The target is the acyl-coenzyme A thioesterase THEM4 from Lachnospiraceae. The site is a stretch of beta sheet, where Val74, His77, Val126 and Val128 lie near the charged Glu79, Arg108 and Arg124. Beside it, a loop runs from Gly102 to Arg105 and leads into Ser106.

Target sequence: MTEKVQFKHCFVCGPENPIGLHVPIEEGDKKAWCRWTAGEDFAGYTNVLHGGIMASIMDDLMAHATYSLGIEVVTAHLEMDYKSPAYIGDELDCEAHVTDVGKGRSMRLEGTIYCGDRLVVQARSVMVIVAHFGEDKK

The starting design is an 83-residue minibinder that meets this site with its second and third helices.

Starting sequence: GREGAKQIIKDALEEYAKENYNEEEQEAAQEIMEEDGDFISEEFMERALAAESEEELQAVVNMAVNTYAFMVGVLMREKALRQ

This is the structural model for those sequences.
């Protein structure tokens, strides 16, 4: 199989998780992004997208942003600054990228979620390297 | 300044390790401090500088300590799995 790194049961992007979000994530060099429309099943308050859903998407994007480096990470610290609400039906443009790689096992990432020109989330994280991928997974 | 804030955070990480880890755990704690301590301190130093109260500063320091402790835990698990 000549597939990119993929965790089939990931809640966010895994194609085999029957209750997953199935977000179609794109990857580049030290970055990842997606466009995703907020479905009504993911509401918190009436008509408002649950902030935790956006946090899960951001966390997964940040991991995907490291895959071009051949590494698997776990999240040690994640900050989500919610700048404005996201509403059901909003089409969200989400992005994450590596901003620093430490000499040890730590990495720093940043990311954003926009709805059109409206900033919804600004995020930052510290990730910890836990494994190195050799080649394609599976 | 930035160096002062960075040092405040690093001192807090060292104090946490001395107070919370036994001798076996201290080796992992020291490895993370040596390899990642600067990185952790740099992540939080600007927020520490921006803190407008003792409470805000302590909250920032607590985030750094939690990040450090998480990394120590990851390393200890890796060492246990290699045995």
């Amino acid at each position: 199989m000549t597939e990119k790194v993929q965790f089939k049961h990931c809640f966010v992007c895994g194609p085999e998780n029957p209750i997953g979000l199935h977000v179609p994530i794109e990857e580049g060099d030290k970055k990842a992004w997606c466009r995703w429309t907020a479905g009504e099943d993911f509401a918190g308050y009436t008509n408002v997208l649950h902030g935790g859903i956006m946090a899960s998407i951001m966390d997964d994007l940040m991991a995907h942003a490291t895959y071009s480096l051949g590494i698997e990470v776990v999240t040690a610290h994640l900050e989500m600054d919610y700048k404005s609400p996201a509403y059901i039906g909003d089409e969200l443009d989400c992005e994450a990228h590596v901003t620093d790689v430490g000499k040890g096992r730590s990495m720093r990432l940043e990311g954003t979620i926009y709805c059109g020109d409206r900033l919804v989330v600004q995020a930052r994280s510290v990730m910890v390297i836990v494994a190195h991928f050799g080649e394609d997974k599976k | 300044g930035r160096e002062g804030a960075k040092q405040i955070i690093k001192d807090a990480l060292e104090e946490y390790a001395k107070e919370n880890y036994n001798e076996e755990e201290q080796e992992a704690a020291q490895e993370i401090m040596e390899e990642d301590g600067d990185f952790i301190s740099e992540e939080f130093m600007e927020r520490a500088l921006a803190a407008e109260s003792e409470e805000e500063l302590q909250a920032v320091v607590n985030m750094a300590v939690n990040t450090y402790a998480f990394m120590v835990g990851v390393l200890m698990r890796e060492k246990a799995l290699r045995q």

All structures and outcomes here come from computation, and no affinity was measured. Each design mutates the incumbent, the best binder so far, and is compared with it. Mutations are always in the binder.

The first design, Glu31Met in helix 2, leaves predicted affinity about the same. Glu31 forms a salt bridge with the target's Arg105, whereas methionine finds no steady partner. Elsewhere, the binder's Val74 picks up contact with target Val128. The salt bridge appears dispensable, but the mutation is not kept.

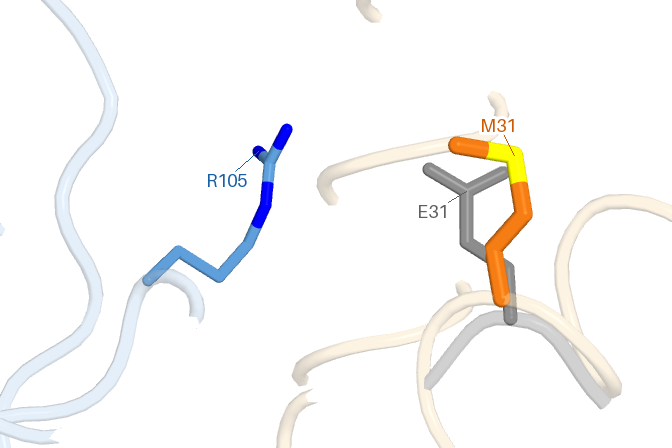
Glu31Met near Arg105, with the old side chain in gray, the new one in orange and the target's residues in blue. In every panel, a dashed line is a polar contact in that particular model; the text goes by what most predictions agree on, which may be fewer bonds.

Glu35Ile, a turn further along, is predicted to bind more weakly. Glu35 only grazes the target's Lys103 and Gly104, yet with isoleucine the binder has no reliable modelled position. So slight an original contact does little to explain the loss.

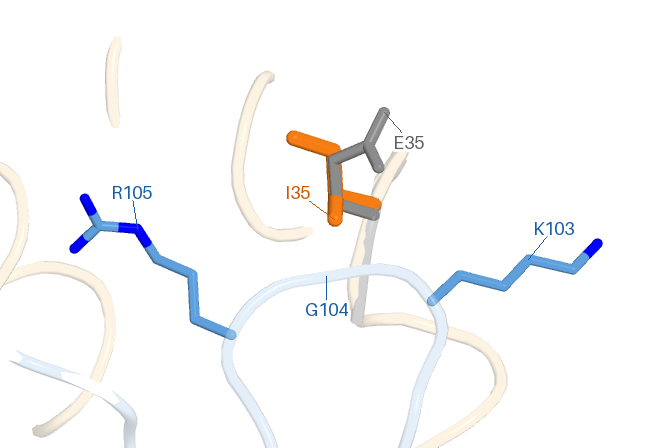
Glu35Ile beside the target's Lys103, Gly104 and Arg105.

Pairing Glu43Trp with Arg47Glu, both in helix 2, gives a predicted loss. Glu43 lies against the target's Val126 and forms a salt bridge with its Arg108, while Arg47 pairs with target Glu79. The mutant cannot be placed with confidence. Both salt bridges are given up, and an acid at 47 could repel Glu79, but the two mutations cannot be judged separately.

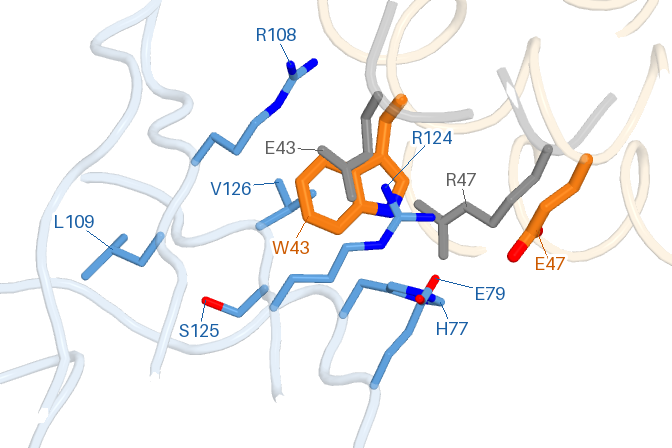
Glu43Trp and Arg47Glu, with target residues including Glu79, Arg108, Arg124 and Val126.

With Glu35Thr, the modelled interaction is essentially unchanged. In place of glutamate's glancing contact, residue 35 makes a hydrogen bond to the target's Gly104, backbone to backbone. Binder Val74 again reaches target Val128, while binder Glu31 loses its salt bridge. Threonine branches much as isoleucine does, so its smaller size or its polarity may be why it is tolerated. The incumbent stays.

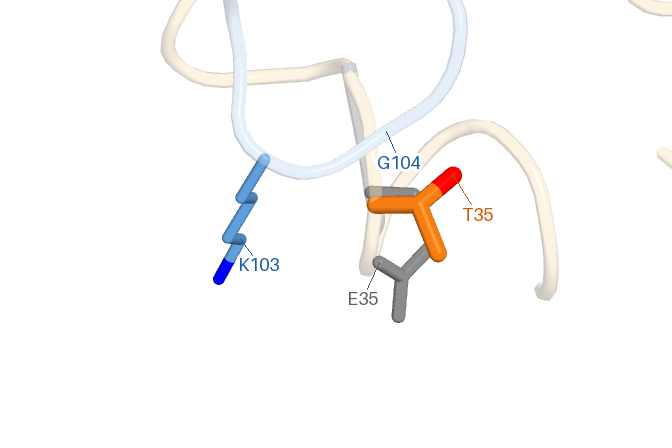
Glu35Thr next to the target's Lys103 and Gly104.

Glu43Gln makes no real difference to predicted affinity. Glutamine still rests on the target's Arg108 and Val126, trading the salt bridge to Arg108 for a hydrogen bond. It also removes a negative charge from beside target Glu79. The lost attraction and the relieved repulsion may roughly cancel, and Glu43 remains.

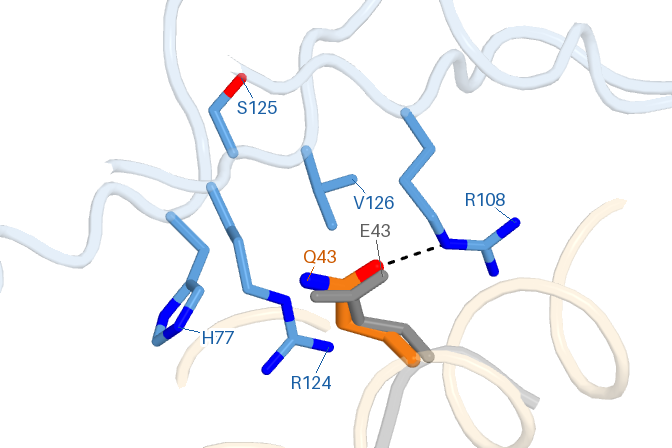
Glu43Gln among the target's His77, Arg108, Arg124, Ser125 and Val126.

Combining Asp36Leu in helix 2 with Met71Tyr in helix 3 makes the modelled interaction much weaker. Asp36 sits against the target's Gly104 and hydrogen-bonds to the backbone of Arg105 and Ser106, as well as to the Ser106 side chain. Met71 nestles against target Ser106 and Val128. No dependable pose emerges for the mutant. Leucine's side chain cannot make those hydrogen bonds, and tyrosine may crowd the sheet, so either could be responsible.

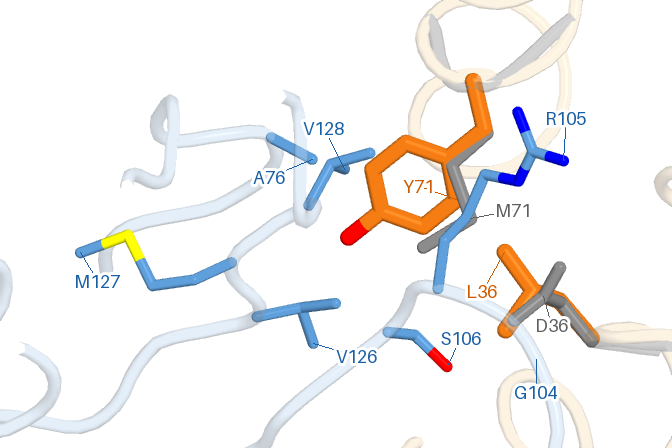
Asp36Leu and Met71Tyr laid onto the incumbent's pose, near the target's Gly104, Arg105, Ser106 and Val128.

Glu31Phe with Phe44Glu, both in helix 2, lowers predicted affinity. The incumbent's Glu31 pairs with target Arg105 and its Phe44 leans on target His77, but the mutant's placement is uncertain. Since methionine was tolerated at 31, suspicion falls on swapping the ring at 44 for an acid, although phenylalanine at 31 could bring trouble of its own.

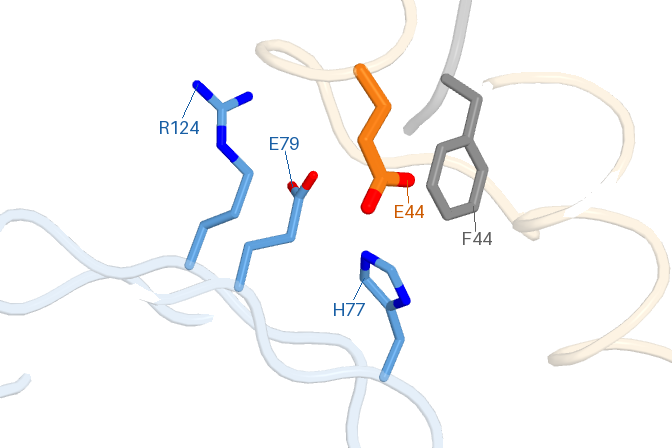
Phe44Glu laid onto the incumbent's pose, by the target's His77, Glu79 and Arg124.

Glu43Phe is predicted to bind much more tightly. The ring keeps glutamate's contacts with the target's Arg108 and Val126 and extends them to His77, Arg124 and Ser125. The backbone of residue 43 now hydrogen-bonds to Arg124, and binder Arg47 settles against target Glu79.

Removing the charge with glutamine brought no predicted gain, so the benefit probably comes from the ring covering more of the sheet. Arginines can line such a patch well, since their long stems and flat ends lie comfortably against an aromatic face. This design becomes the incumbent, and Phe43 is carried forward.

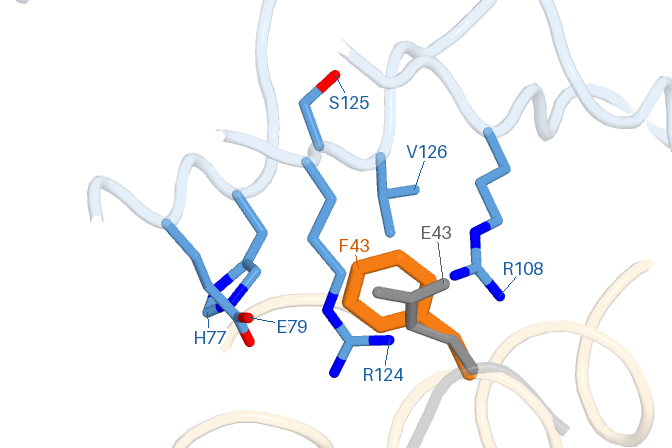
Glu43Phe amid the target's His77, Glu79, Arg108, Arg124, Ser125 and Val126.

Changing two neighbours, Glu35Ser and Asp36Gln, brings a large predicted loss. Both original residues face the target's loop, Glu35 loosely and Asp36 through its hydrogen bonds, and the mutant has no convincing pose. Glutamine can form hydrogen bonds too, but it is longer and uncharged, so it may suit the loop less well. Serine's share is unknown.

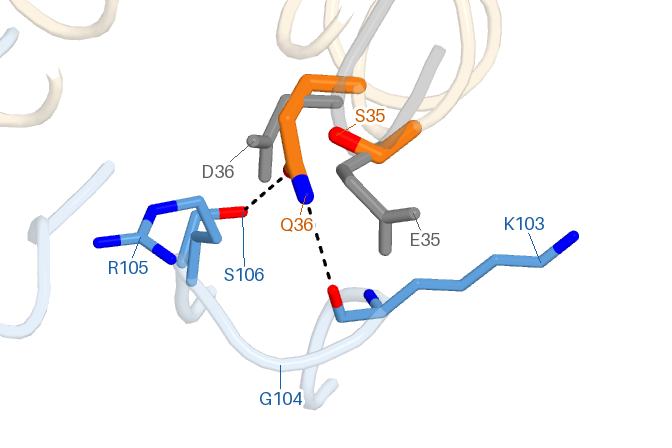
Glu35Ser and Asp36Gln beside the target's Lys103, Gly104, Arg105 and Ser106.

For Asp36Glu together with Leu75Phe in helix 3, predicted affinity is much lower. Glu36 reproduces aspartate's contacts with target Gly104, Arg105 and Ser106, and Phe75 touches Arg105 just as leucine does. Binder Phe39 even gains contact with target Val126, and binder Arg47 a salt bridge to target Asp81. These contacts do not explain the loss, a reminder that the same partners need not mean an equally good fit.

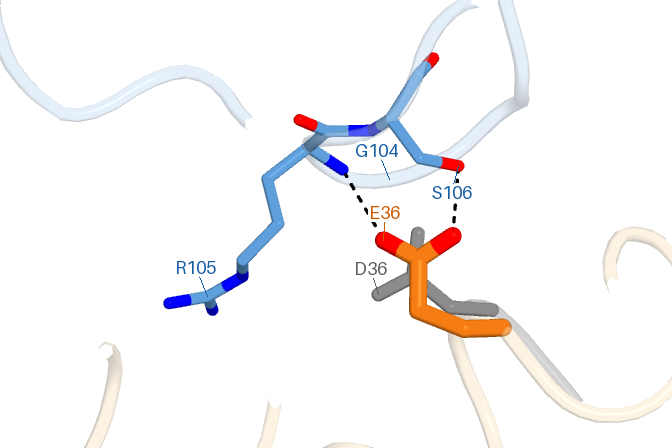
Asp36Glu against the target's Gly104, Arg105 and Ser106.

The design carrying Phe43Trp and Met71Gly is predicted to bind far more weakly. Its position on the target is unresolved. Tryptophan may be too large for the space phenylalanine fills between target His77, Arg108 and Val126. Glycine, meanwhile, removes the side chain that covered target Ser106 and Val128, and it tends to destabilize helices. Either mutation could do the damage.

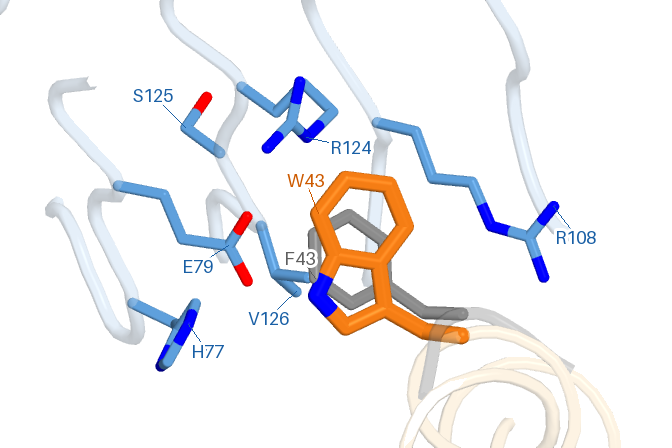
Phe43Trp with the target's His77, Arg108, Arg124 and Val126 around it.

Met71Asn on its own is about neutral in the predictions. Asparagine stays in touch with the target's Val128 and hydrogen-bonds to its Ser106, where methionine simply packed. Lying between a hydroxyl and a hydrophobic side chain, this position can apparently use either chemistry. The incumbent keeps Met71.

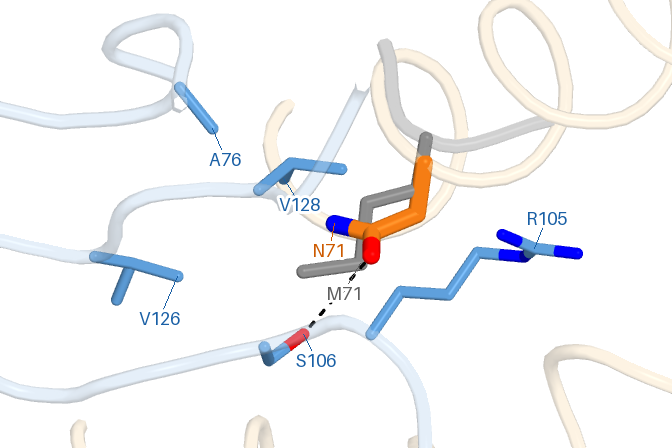
Met71Asn near the target's Arg105, Ser106, Val126 and Val128.

When Glu35Ile is combined with Met71Gln, the modelled interaction gets much weaker. Ile35 lies against the target's Gly104 and Arg105, where glutamate only skimmed the loop. Gln71 behaves like asparagine, bonding to target Ser106 and touching Val128. Nothing in these contacts is obviously harmful. Isoleucine is the likelier cause, given its earlier predicted loss alone, but glutamine is not cleared.

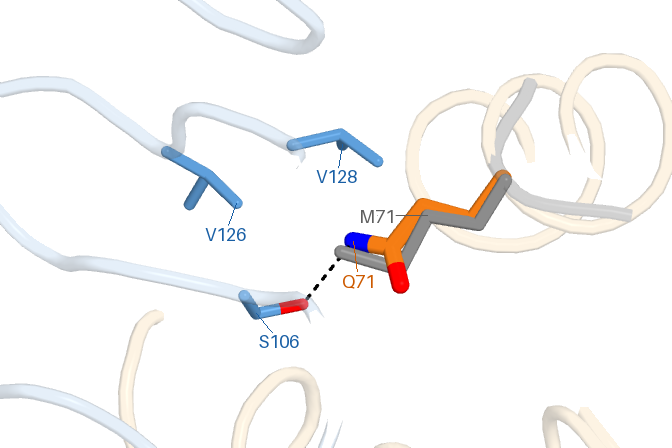
Met71Gln by the target's Ser106, Val126 and Val128.

Asp36Glu with Phe43Arg produces a steep drop in predicted affinity. The mutant finds no well-defined position. Arginine replaces the closely packed ring with a positive charge that would sit beside the target's Arg108 and Arg124, probably a poor match. The longer acid at 36 may also disturb the hydrogen bonds to the loop.

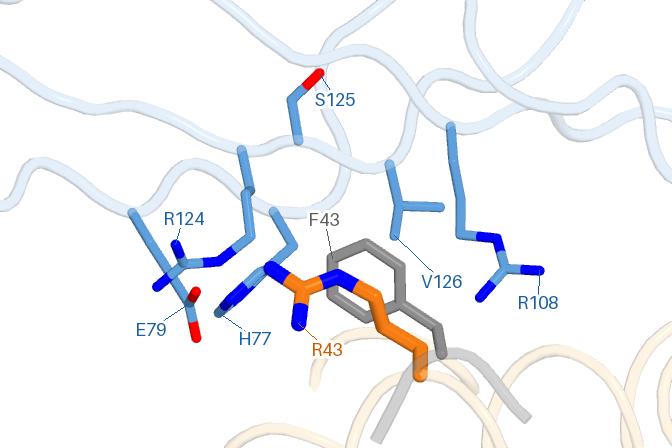
Phe43Arg among target residues including His77, Glu79, Arg108 and Arg124.

Asp36Ser with Phe43Tyr is predicted to bind much more weakly. Once more the pose is uncertain. Serine may be too short to replace aspartate's bonds to target Arg105 and Ser106, and tyrosine adds a hydroxyl that needs room and a partner on the sheet. With both changed at once, this does not show whether tyrosine alone would be tolerated.

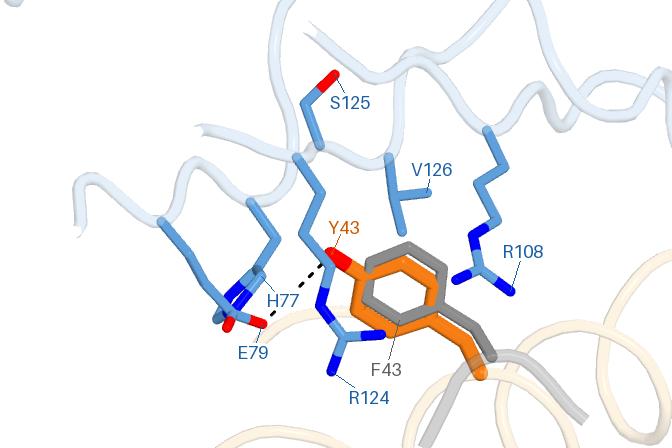
Phe43Tyr near the target's His77, Arg108, Arg124 and Val126.

Glu35Asp, joined by Met63Glu in helix 3, yields a predicted gain. Asp35 turns glutamate's light touch into a backbone hydrogen bond with target Gly104, and binder Ile32 comes to rest on target Arg105. Glu63 keeps methionine's contact with target His77, though it brings a like charge close to Glu79.

A closer fit along the loop is a plausible reason. However, Thr35 made the same backbone bond without a predicted gain, and neither mutation is tested alone, so the credit stays with the pair. Both are carried forward in the new incumbent.

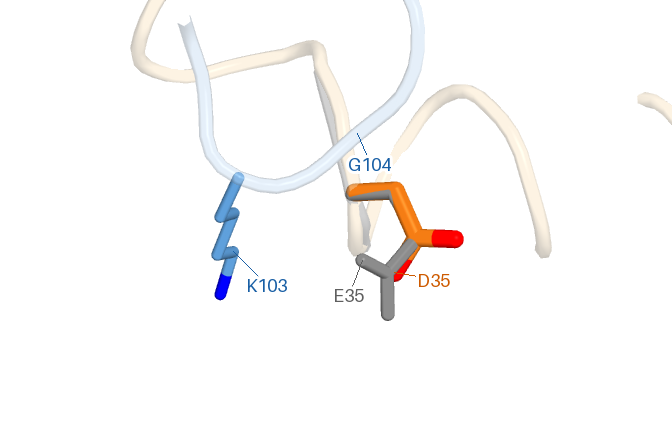
Glu35Asp alongside the target's Lys103 and Gly104.

Met33Tyr in helix 2 leaves the modelled interaction about where it was. Neither side chain makes lasting contact with the target, so the added ring has no evident partner. The mutation is set aside.

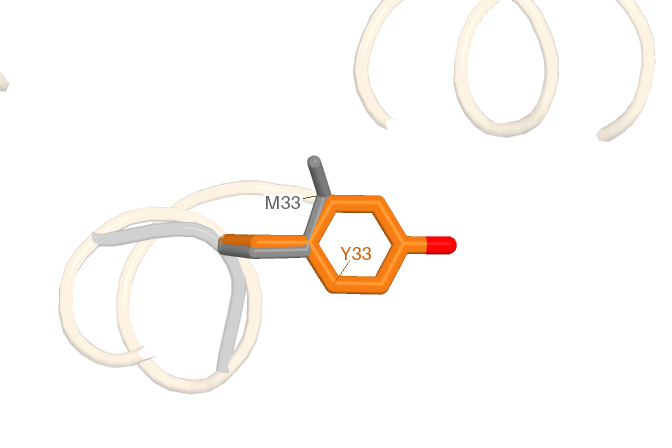
Met33Tyr, with no target residue close enough to draw.

Predicted affinity holds steady with Asn22Asp. This residue sits in a binder loop and has no stable contact with the target as either the amide or the acid. The incumbent stands.

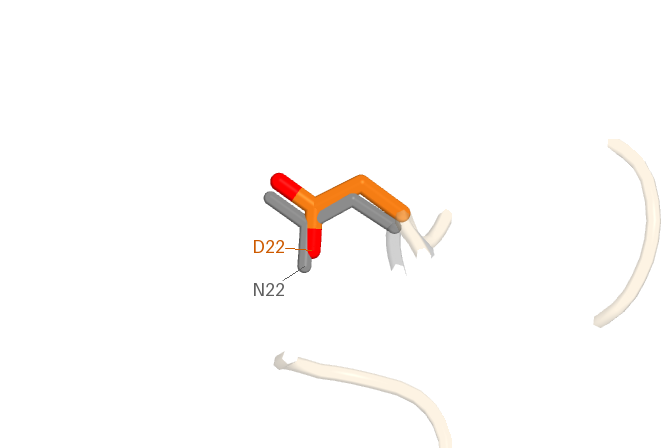
Asn22Asp, with no target residue near enough to be shown.

The best design overall therefore carries Glu35Asp, Glu43Phe and Met63Glu. It is predicted to bind much more tightly than the starting design, and its interface is modelled with confidence.

Final sequence: GREGAKQIIKDALEEYAKENYNEEEQEAAQEIMEDDGDFISEFFMERALAAESEEELQAVVNEAVNTYAFMVGVLMREKALRQ

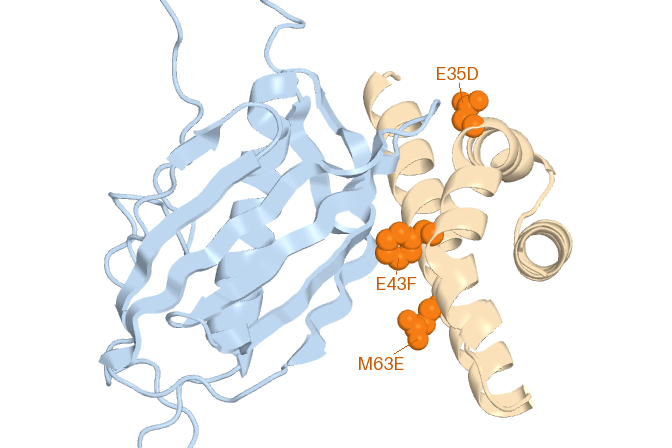
The final complex, with the target in pale blue, the binder in pale orange and the side chains that differ from the start as orange spheres.

Against this target, the predictions favor aromatic packing on the sheet together with short polar side chains at the loop. The clearest preference is phenylalanine at binder position 43, among the target's His77, Arg108, Arg124 and Val126. Around it, binder Phe39 covers the target's Asp100, Gly102 and Ser106 to Arg108, while Phe44 meets His77, Thr67 meets Val126, and Phe70 spans Val74 to Ala76 and Val128. Binder Arg47 and Glu78 add salt bridges to target Glu79 and Arg105. None of these surrounding residues is mutated alone, so their importance is inferred mainly from the structure.

At the loop, the predictions favor keeping binder Asp36 with its hydrogen bonds to target Arg105 and Ser106. Every design that replaces it suffers a large predicted loss, though always with a second mutation present. Aspartate at 35 is favored in combination with glutamate at 63. Position 71 accepts methionine or asparagine, and the changes made singly at 22, 31 and 33 matter little.

The models argue against isoleucine at 35. More tentatively, they discourage tryptophan, tyrosine or arginine at 43, acids at 44 or 47, and glycine or tyrosine at 71, all of which appear only in double mutants.